The target is an HK97 gp10 family phage protein from Paenibacillus, or possibly one domain of it.

Target sequence: MSFRNGFKEYAEQMKRMTELVETETPTFVAQMGNRALAKTKKRTPVDQGLLRNGWRLSNVEREGDKWKVTLFNNTEYALYIEYGHRLVIGGKTKGRVKGRFMMTTSCKEVENEMPNHWMRFMRSLWKEAGSLD

The binder is a nanobody, numbered sequentially along its chain.

Starting sequence: QVQLQESGGGLVQAGGSLRLSCTTSGLTIIRKTMSWFRQAPGEEREFVGAIFGFSGTTDYADSVKGRFTISRDNAKNTFYLQMNSLKTEDTAVYYCAAGTGVYYRRPEDYKYWGQGTQVTVSS

Predicted complex (target, then binder):
């Protein structure tokens, strides 16, 4: 293999890599979303079955130059359990019940893990981009 | 071409164990959501469980939680369903499937399917 042939093979692998990143990144985002969902469900109190079963993910959506997925819960009281609420007795605020931060903590943990997962994802794509020749 | 092939089905006594395999070609399972479904005669396909790509996070139907375990061997492009404490109601054709979206509990969430393997649990 000549020097020019080796350079051409590398350039073709880079082109395929660019295409793979474009097409596969939404899948990576979906997987990170599902990890956050699973961690959030696990943190949800066992005696809160409606709350636990109420966690949802949006579709992966393109927003400008970014991919987005949203974790949410439609259960009426989810906000109070997540962020805490006032303790009201006799019409007066007497204190505050501390939030459980099921979603917030889980999303932070996934965010901290994401660079390692992203590196493994990119390595897998590079390997595929080179193996079709 | 993407191909998924199940194996390991058979006849087993209630309370017994069985391990199913799904061998794949034409895809890289670490980048996919891989799942098991089952279908009893006259029923619709029912979600059994899934494993998510790089994270390795799993989720299971309530009916099998604690009894079934999904695992994978990325080097062999194969994933597994370990079924313990089998019941007669677990009798079904078991299918493996591969998908890419955020939703994973319905058959329509999956693009690629195996042909199925029969599991029969006798009393």
């Amino acid at each position: 293999m000549s020097f020019r042939n080796g350079f051409k093979e590398y350039a073709e692998q880079m082109k395929r890599m660019t295409e793979l990143v474009e097409t596969e990144t939404p899948t990576f985002v979906a997987q990170m979303g599902n990890r956050a969902l699973a961690k959030t469900k696990k943190r949800t109190p066992v005696d809160q079955g409606l709350l636990r079963n109420g966690w949802r993910l949006s579709n992966v959506e393109r927003e400008g130059d970014k991919w987005k997925v949203t974790l949410f819960n439609n259960t009426e009281y989810a906000l109070y359990i997540e962020y805490g609420h006032r303790l009201v007795i006799g019409g007066k605020t007497k204190g505050r019940v501390k939030g459980r931060f099921m979603m917030t903590t889980s999303c932070k943990e996934v965010e901290n893990e994401m660079p390692n997962h992203w590196m493994r994802f990119m390595r897998s794509l590079w390997k595929e981009a080179g193996s079709l020749d | 071409q993407v191909q998924l092939q199940e194996s390991g089905g058979g006849l087993v006594q209630a309370g017994g164990s069985l391990r199913l395999s799904c061998t794949t070609s034409g895809l890289t399972i670490i980048r996919k959501t891989m799942s098991w479904f089952r279908q009893a005669p006259g029923e619709e396909r029912e979600f059994v469980g899934a494993i998510f790509g790089f994270s390795g996070t799993t989720d299971y139907a309530d009916s099998v939680k604690g009894r079934f375990t999904i695992s994978r061997d990325n080097a062999k492009n194969t994933f597994y369903l370990q079924m313990n404490s089998l019941k007669t109601e677990d009798t079904a054709v078991y299918y493996c499937a591969a998908g890419t979206g955020v939703y994973y509990r319905r058959p329509e969430d999956y693009k690629y399917w195996g042909q199925g393997t029969q599991v029969t649990v006798s009393s």

The site is mostly helical. It spans target E24 to R35 and H117 to E128, along with a strand and loop around L57 to V60. At the start, the nanobody's CDR1 reaches target E24 and E128, CDR2 lies between target R35 and F121, and CDR3 runs from target T27 to N59. All structures here are computed, as is every verdict on whether binding rises, falls or holds; nothing is measured.

## Variant 1: F54->I and R106->N

Set against the starting design, the variant with F54->I and R106->N is predicted to bind less well. Binder F54, in CDR2, originally rests against target R120, F121 and S124, with backbone hydrogen bonds to Q31 and R120. Binder R106, in CDR3, has no lasting contact. The variant has no reliable pose, and the two edits cannot be separated here.

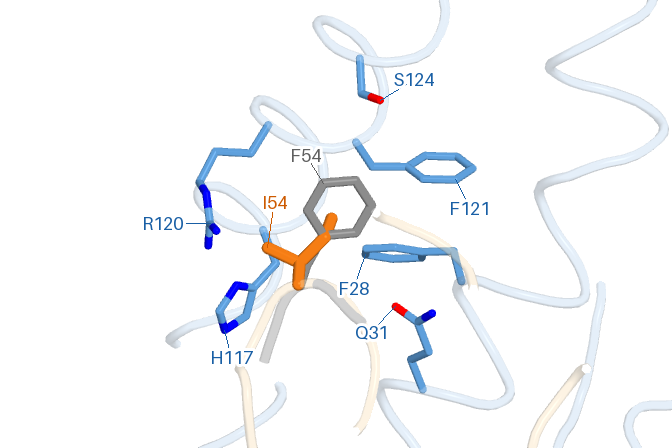
F54->I is overlaid on the earlier pose near target F28, Q31, R120 and F121, with the old side chain gray, the new one orange and target residues blue. Throughout, dashed lines are the polar contacts of just the one model drawn; the description keeps to bonds found in a majority of the models.

## Variant 2: F54->I

The binder with F54->I alone is predicted to underperform the starting design. Again its placement is uncertain, so this edit does harm without R106->N. In this background, the smaller, branched isoleucine may not make up for the ring's contacts with target R120, F121 and S124.

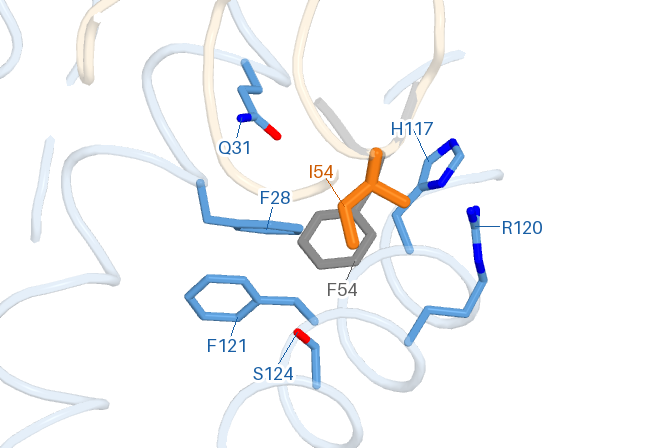
F54->I is overlaid on the earlier pose beside target R120, F121 and S124.

## Variant 3: V102->I and Y103->E

After V102->I and Y103->E in CDR3, the binder is expected to bind more loosely. Binder V102 touches target A30 and hydrogen-bonds through its backbone to N34, while binder Y103 lies against target N59 and bonds to the L57 backbone. No dependable pose emerges. Either the added bulk or the exchange of a ring for a charge could be responsible.

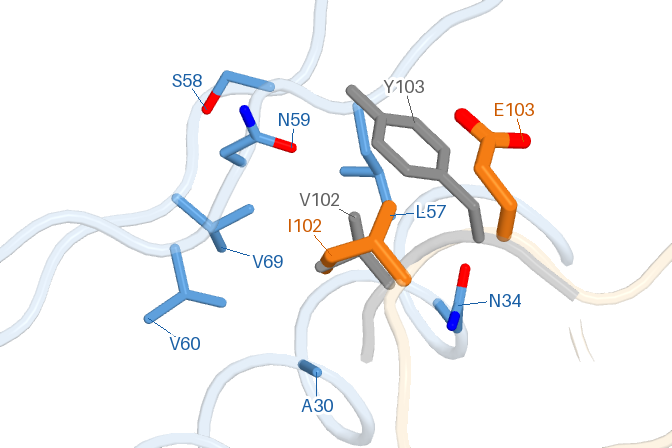
V102->I and Y103->E are shown with target A30, N34, L57 and N59.

## Variant 4: R31->G

The predicted consequence of R31->G is weakened binding. Binder R31, in CDR1, forms salt bridges with target E24 and E128, hydrogen-bonds to S124 and Q31, and lies along F121 and L125. Glycine has neither the charge nor the long aliphatic stem, which probably explains why the variant finds no settled position.

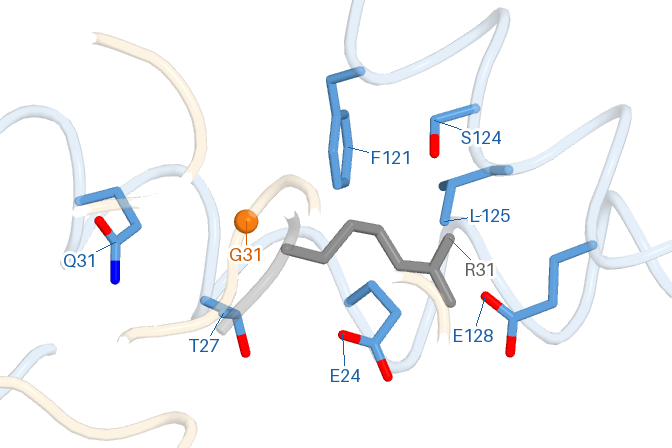
R31->G is shown with target E24, F121, L125 and E128.

## Variant 5: F54->I and S55->D

Compared with the starting design, the variant with F54->I and S55->D is predicted to bind far better. Binder S55 simply touches target R35, whereas D55 forms a salt bridge with it. Binder I54 gives up target R120 and S124, nestles against F28, Q31 and F121, and keeps the backbone bond to Q31. Binder T33 gains a hydrogen bond to target Q31.

Since F54->I alone fares worse, S55->D makes the difference in this pair, plausibly by anchoring CDR2 so that isoleucine can settle between the helices. Both edits are carried forward in the best design so far.

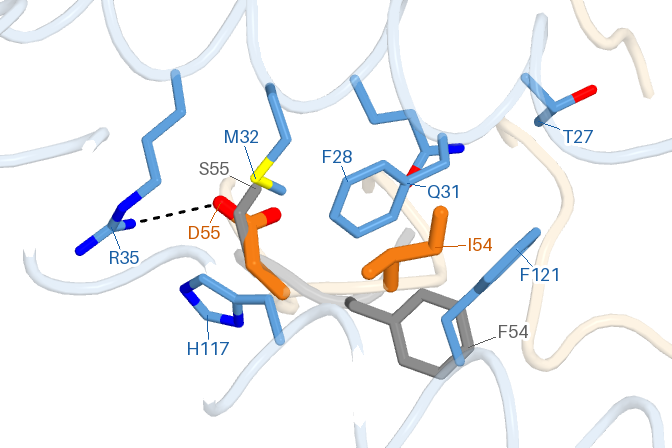
F54->I and S55->D are shown with target F28, Q31, R35 and F121.

## Variant 6: R31->Q and G53->S

The binder with R31->Q and G53->S falls far below the best design so far in predicted binding, and its pose is unresolved. Glutamine cannot replace the salt bridges to target E24 and E128. Serine adds a side chain in CDR2 where binder G53 brings its backbone within bonding distance of target Q31. Either could contribute.

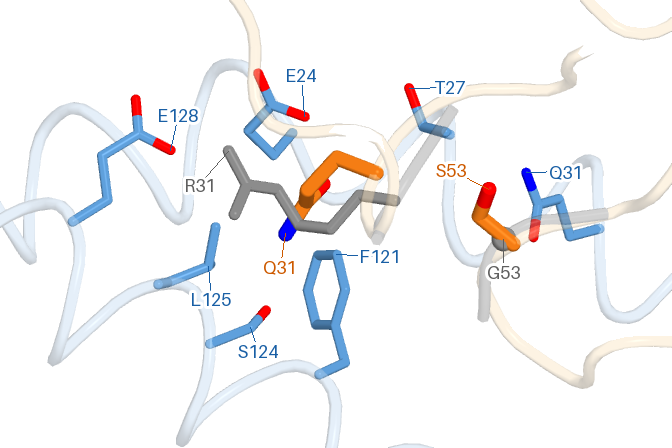
R31->Q and G53->S are overlaid on the earlier pose near target E24, Q31 and E128.

## Variant 7: I54->L

After I54->L, the binder likely binds tighter, according to the model. Leucine keeps target F28 and F121 and trades side-chain contact with Q31 for H117 and R120, adding a backbone bond to R120. Branching farther from the backbone may help it reach that helix.

Binder R31 and Y103 gain bonds to the backbones of target S124 and N59, respectively. Binder R31 and T33 each lose a bond to target Q31, and binder K32 loses a salt bridge to target E24. L54 is carried forward.

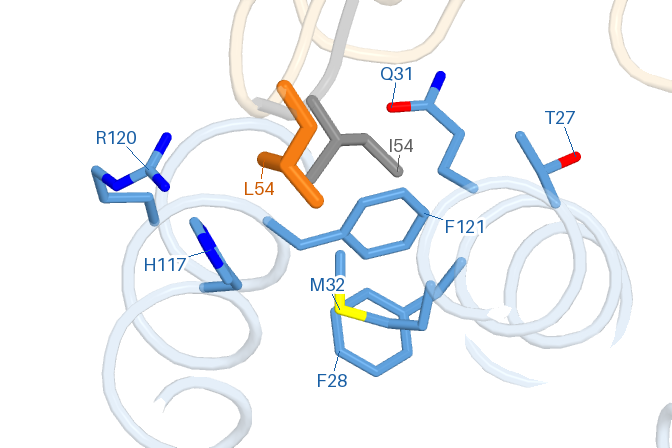
I54->L is shown with target F28, H117, R120 and F121.

## Variant 8: L54->S and Y104->H

L54->S with Y104->H brings greatly weakened binding in the prediction, with no trustworthy pose. Serine is small and polar, an unlikely fit for target F28 and F121. Histidine also shrinks the CDR3 ring that rests on target N34, so the loss cannot be assigned to one edit.

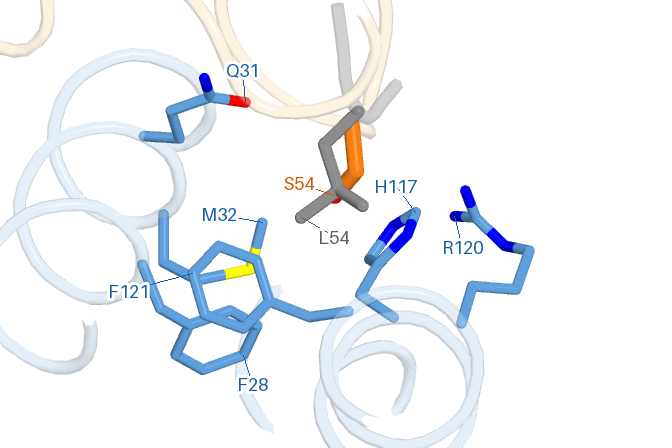
L54->S is overlaid on the earlier pose among target F28, H117, R120 and F121.

## Variant 9: I30->L and Y103->R

Set against the best design so far, the variant with I30->L and Y103->R is about indistinguishable in predicted binding. Binder position 30, in CDR1, only grazes target Q31, R120 and S124 with either residue. Binder R103 replaces the tyrosine's packing and its bonds to the target backbone with a hydrogen bond to target N59. A long polar donor seems tolerable here, but neither edit is kept.

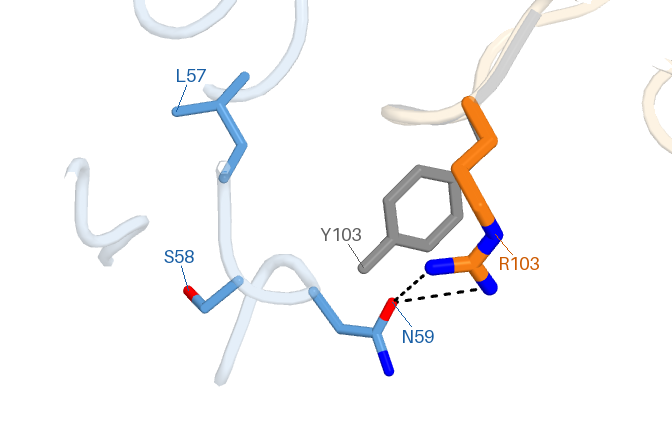
Y103->R is shown with target L57, S58 and N59.

## Variant 10: T28->S and R31->T

The binder with T28->S and R31->T is expected to underperform the best design so far. Binder T31 retains only target F121, losing both salt bridges and the contacts with S124 and L125, and binder L54 leaves target R120. Binder position 28, previously just brushing target E128, now hydrogen-bonds to it and to S124, while binder K32 pairs with target E24. These gains apparently do not replace the arginine.

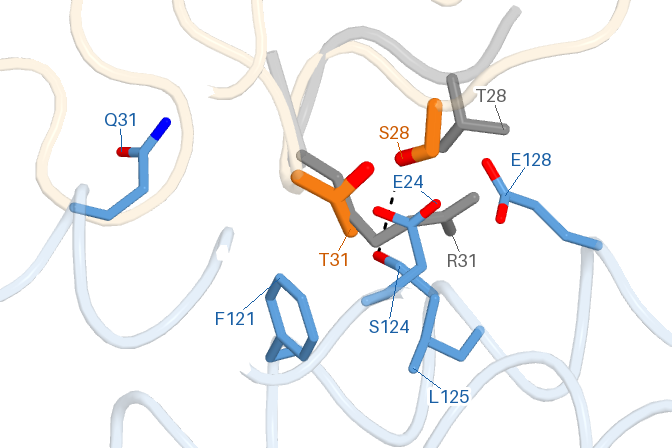
R31->T and T28->S are shown with target E24, F121, S124 and E128.

## Variant 11: R105->G

After R105->G, the modelled binder holds the target more loosely. Neither residue at this CDR3 position makes a persistent contact. Binder G53 gains a backbone bond to target Q31 and binder L54 loses its packing against target R120, but these shifts do not clearly explain the result. Glycine may make the loop too flexible.

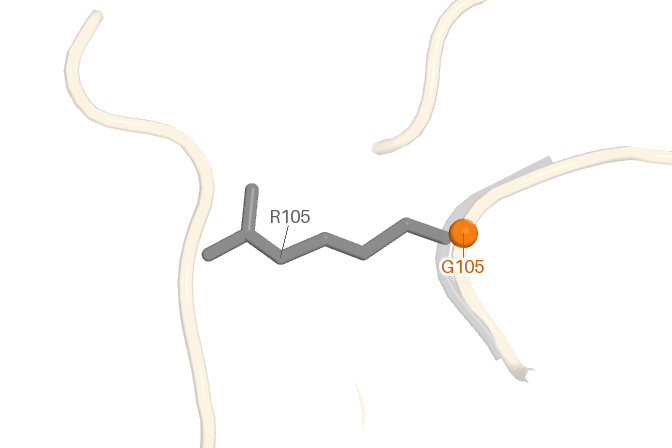
R105->G is shown, with no target residue close enough to be drawn.

## Variant 12: G53->P

The computed consequence of G53->P is much weaker binding. Binder G53 sits at the edge of contact with target Q31, and the proline variant cannot be placed with confidence. Proline restricts the backbone and removes its NH, which may distort the turn carrying binder L54 and D55.

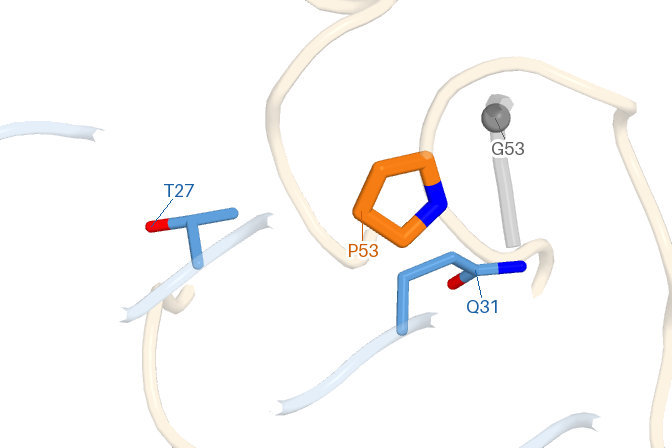
G53->P is shown with target T27 and Q31.

## Variant 13: F52->H and L54->W

Next to the best design so far, the variant with F52->H and L54->W is far inferior in predicted binding. In CDR2, binder H52 keeps target N34 but loses the phenylalanine's contact with Q31. Binder W54 lies against target H117, R120 and S124 and no longer touches F28 or F121, suggesting that it is too large for the leucine's niche.

Binder R31 regains a backbone bond to target Q31, and binder K32 a salt bridge to target E24, without rescuing the pair. Neither edit is tested alone.

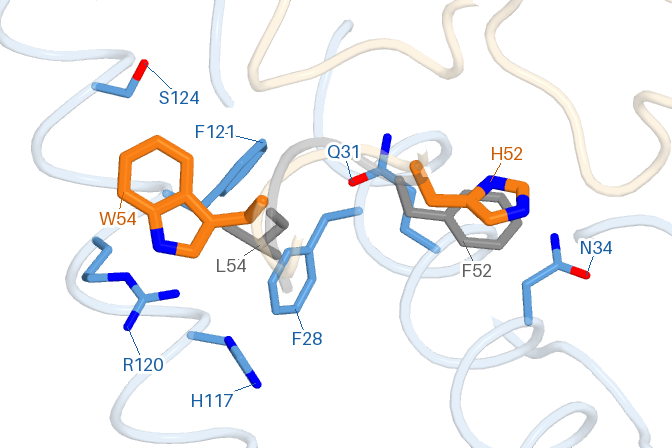
L54->W and F52->H are shown with target F28, Q31, N34, R120 and F121.

## Variant 14: I30->K and D55->E

The binder with I30->K and D55->E is predicted to trail the best design so far by a wide margin, and no clear pose forms. Glutamate keeps the charge, but its extra length may spoil the pairing with target R35. Lysine puts a positive charge at a position that skirts target R120. Both explanations remain open.

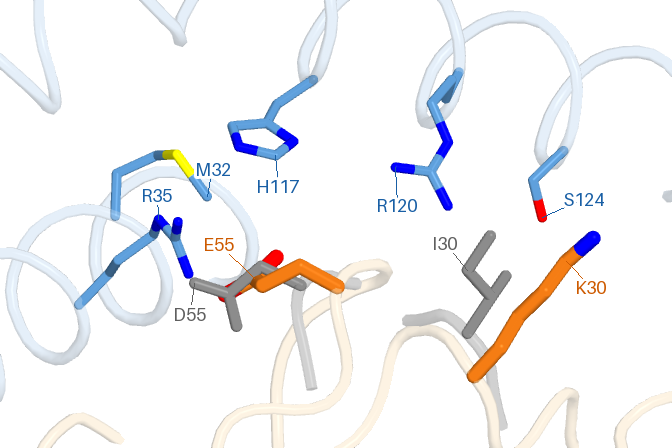
D55->E and I30->K are shown with target R35, H117, R120 and S124.

## Variant 15: Y103->N

After Y103->N, the binder is expected to bind far more loosely. Asparagine bonds to target N34 and the L57 backbone and touches L57, but loses N59. Binder L54 loses its backbone bonds to target Q31 and R120, and binder V102 its bond to target N34.

New contacts join binder D55 to target H117 and binder T58 to target K42, while binder K65 approaches the like-charged target R52. This suggests that the shorter side chain lets the whole nanobody shift.

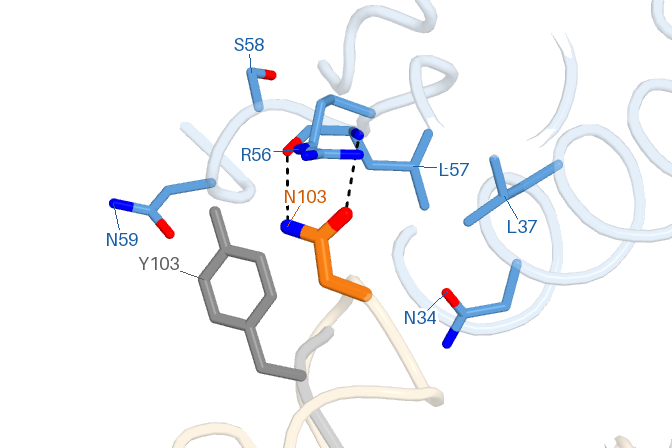
Y103->N is shown with target N34, L57 and N59.

## Variant 16: R31->E and Y103->F

The predicted consequence of R31->E and Y103->F is sharply weakened binding, with the pose left in doubt. Glutamate would face the like charges of target E24 and E128. Phenylalanine lacks the hydroxyl available for bonding to the backbone of target L57 and N59. Repulsion fits the other losses at binder position 31, though its share is not isolated.

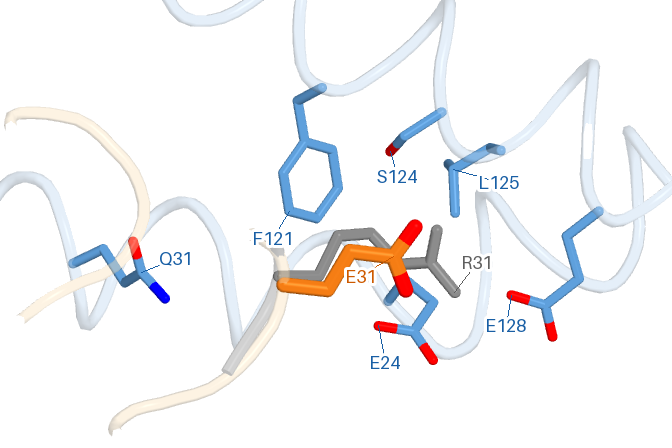
R31->E is overlaid on the earlier pose near target E24, F121 and E128.

## Variant 17: T33->I and L54->I

Set against the best design so far, the variant with T33->I and L54->I is superior in predicted binding. In CDR1, binder I33 rests against target Q31, which the threonine only brushes. Binder I54 releases target R120 and contacts F28, Q31, H117 and F121. Binder R31 and G53 gain backbone bonds to target Q31, and binder T100 gains one to target T27. Binder K32 loses its bond to target Q31, and binder Y103 its bond to the target N59 backbone.

With T33 present, isoleucine at 54 fares worse than leucine, so the gain points to T33->I, perhaps through snugger packing around target Q31. Both edits are carried forward.

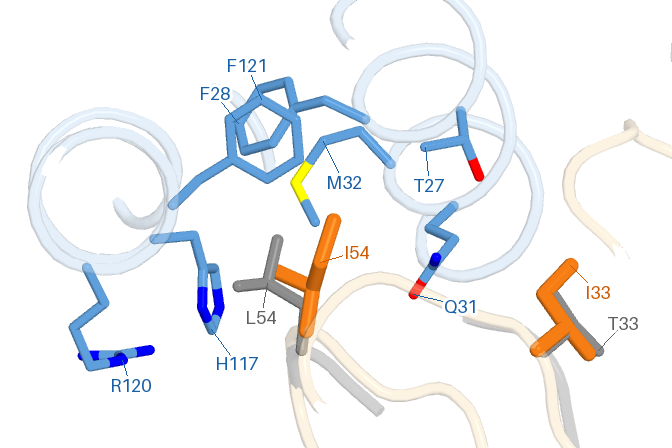
L54->I and T33->I are shown with target F28, Q31, H117 and F121.

## Variant 18: I33->E

The binder with I33->E is predicted to underperform the best design so far by a large margin, and has no convincing pose. The edit swaps the nonpolar surface against target Q31 for a charge, which is probably costly to bury without a positive partner.

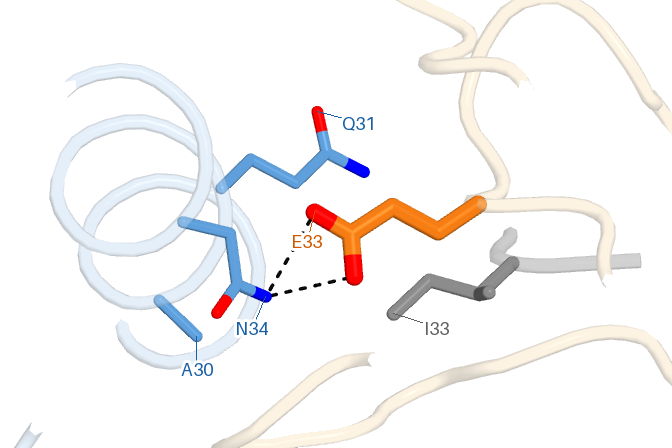
I33->E is shown with target A30, Q31 and N34.

## What the target favors

The best design overall is variant 17, which differs from the start by T33->I, F54->I and S55->D. Its modelled interface is confident, and it is predicted to bind far better than the starting design.

Final sequence: QVQLQESGGGLVQAGGSLRLSCTTSGLTIIRKIMSWFRQAPGEEREFVGAIFGIDGTTDYADSVKGRFTISRDNAKNTFYLQMNSLKTEDTAVYYCAAGTGVYYRRPEDYKYWGQGTQVTVSS

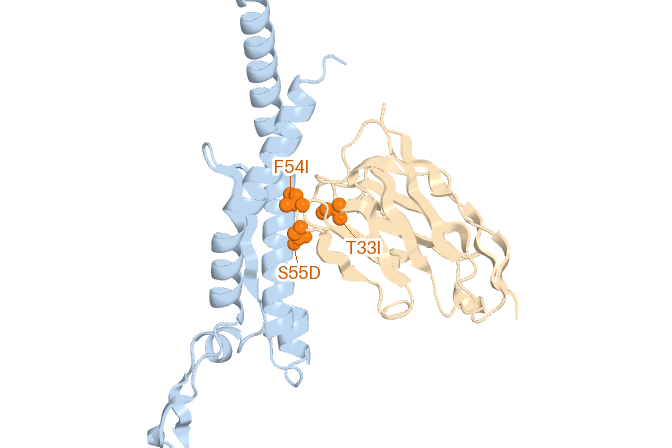
The final complex is shown with the target pale blue, the binder pale orange and the side chains that differ from the start as orange spheres.

The predictions favor arginine at binder position 31, bridging target E24 and E128 while lying along F121 and L125. They favor aspartate at binder 55, opposite target R35, and alongside it a medium-sized aliphatic residue at binder 54 to meet target F28 and F121. Target Q31 is a hub, best served by backbone hydrogen bonds and nonpolar neighbors, with binder I33, F52 and G53 around it. In CDR3, binder V102 and Y104 cover target N34, and position 103 appears to need a long hydrogen-bond donor, tyrosine or possibly arginine, that reaches target N59.

The predictions argue against replacing binder R31, and against glutamate at 33, proline at 53, asparagine at 103 and glycine at 105. Serine or tryptophan at 54 and glutamate at 55 also look unfavorable, though they appear only alongside other edits. An edit that loses alone can still belong in a favored combination, as isoleucine at 54 does once aspartate sits beside it.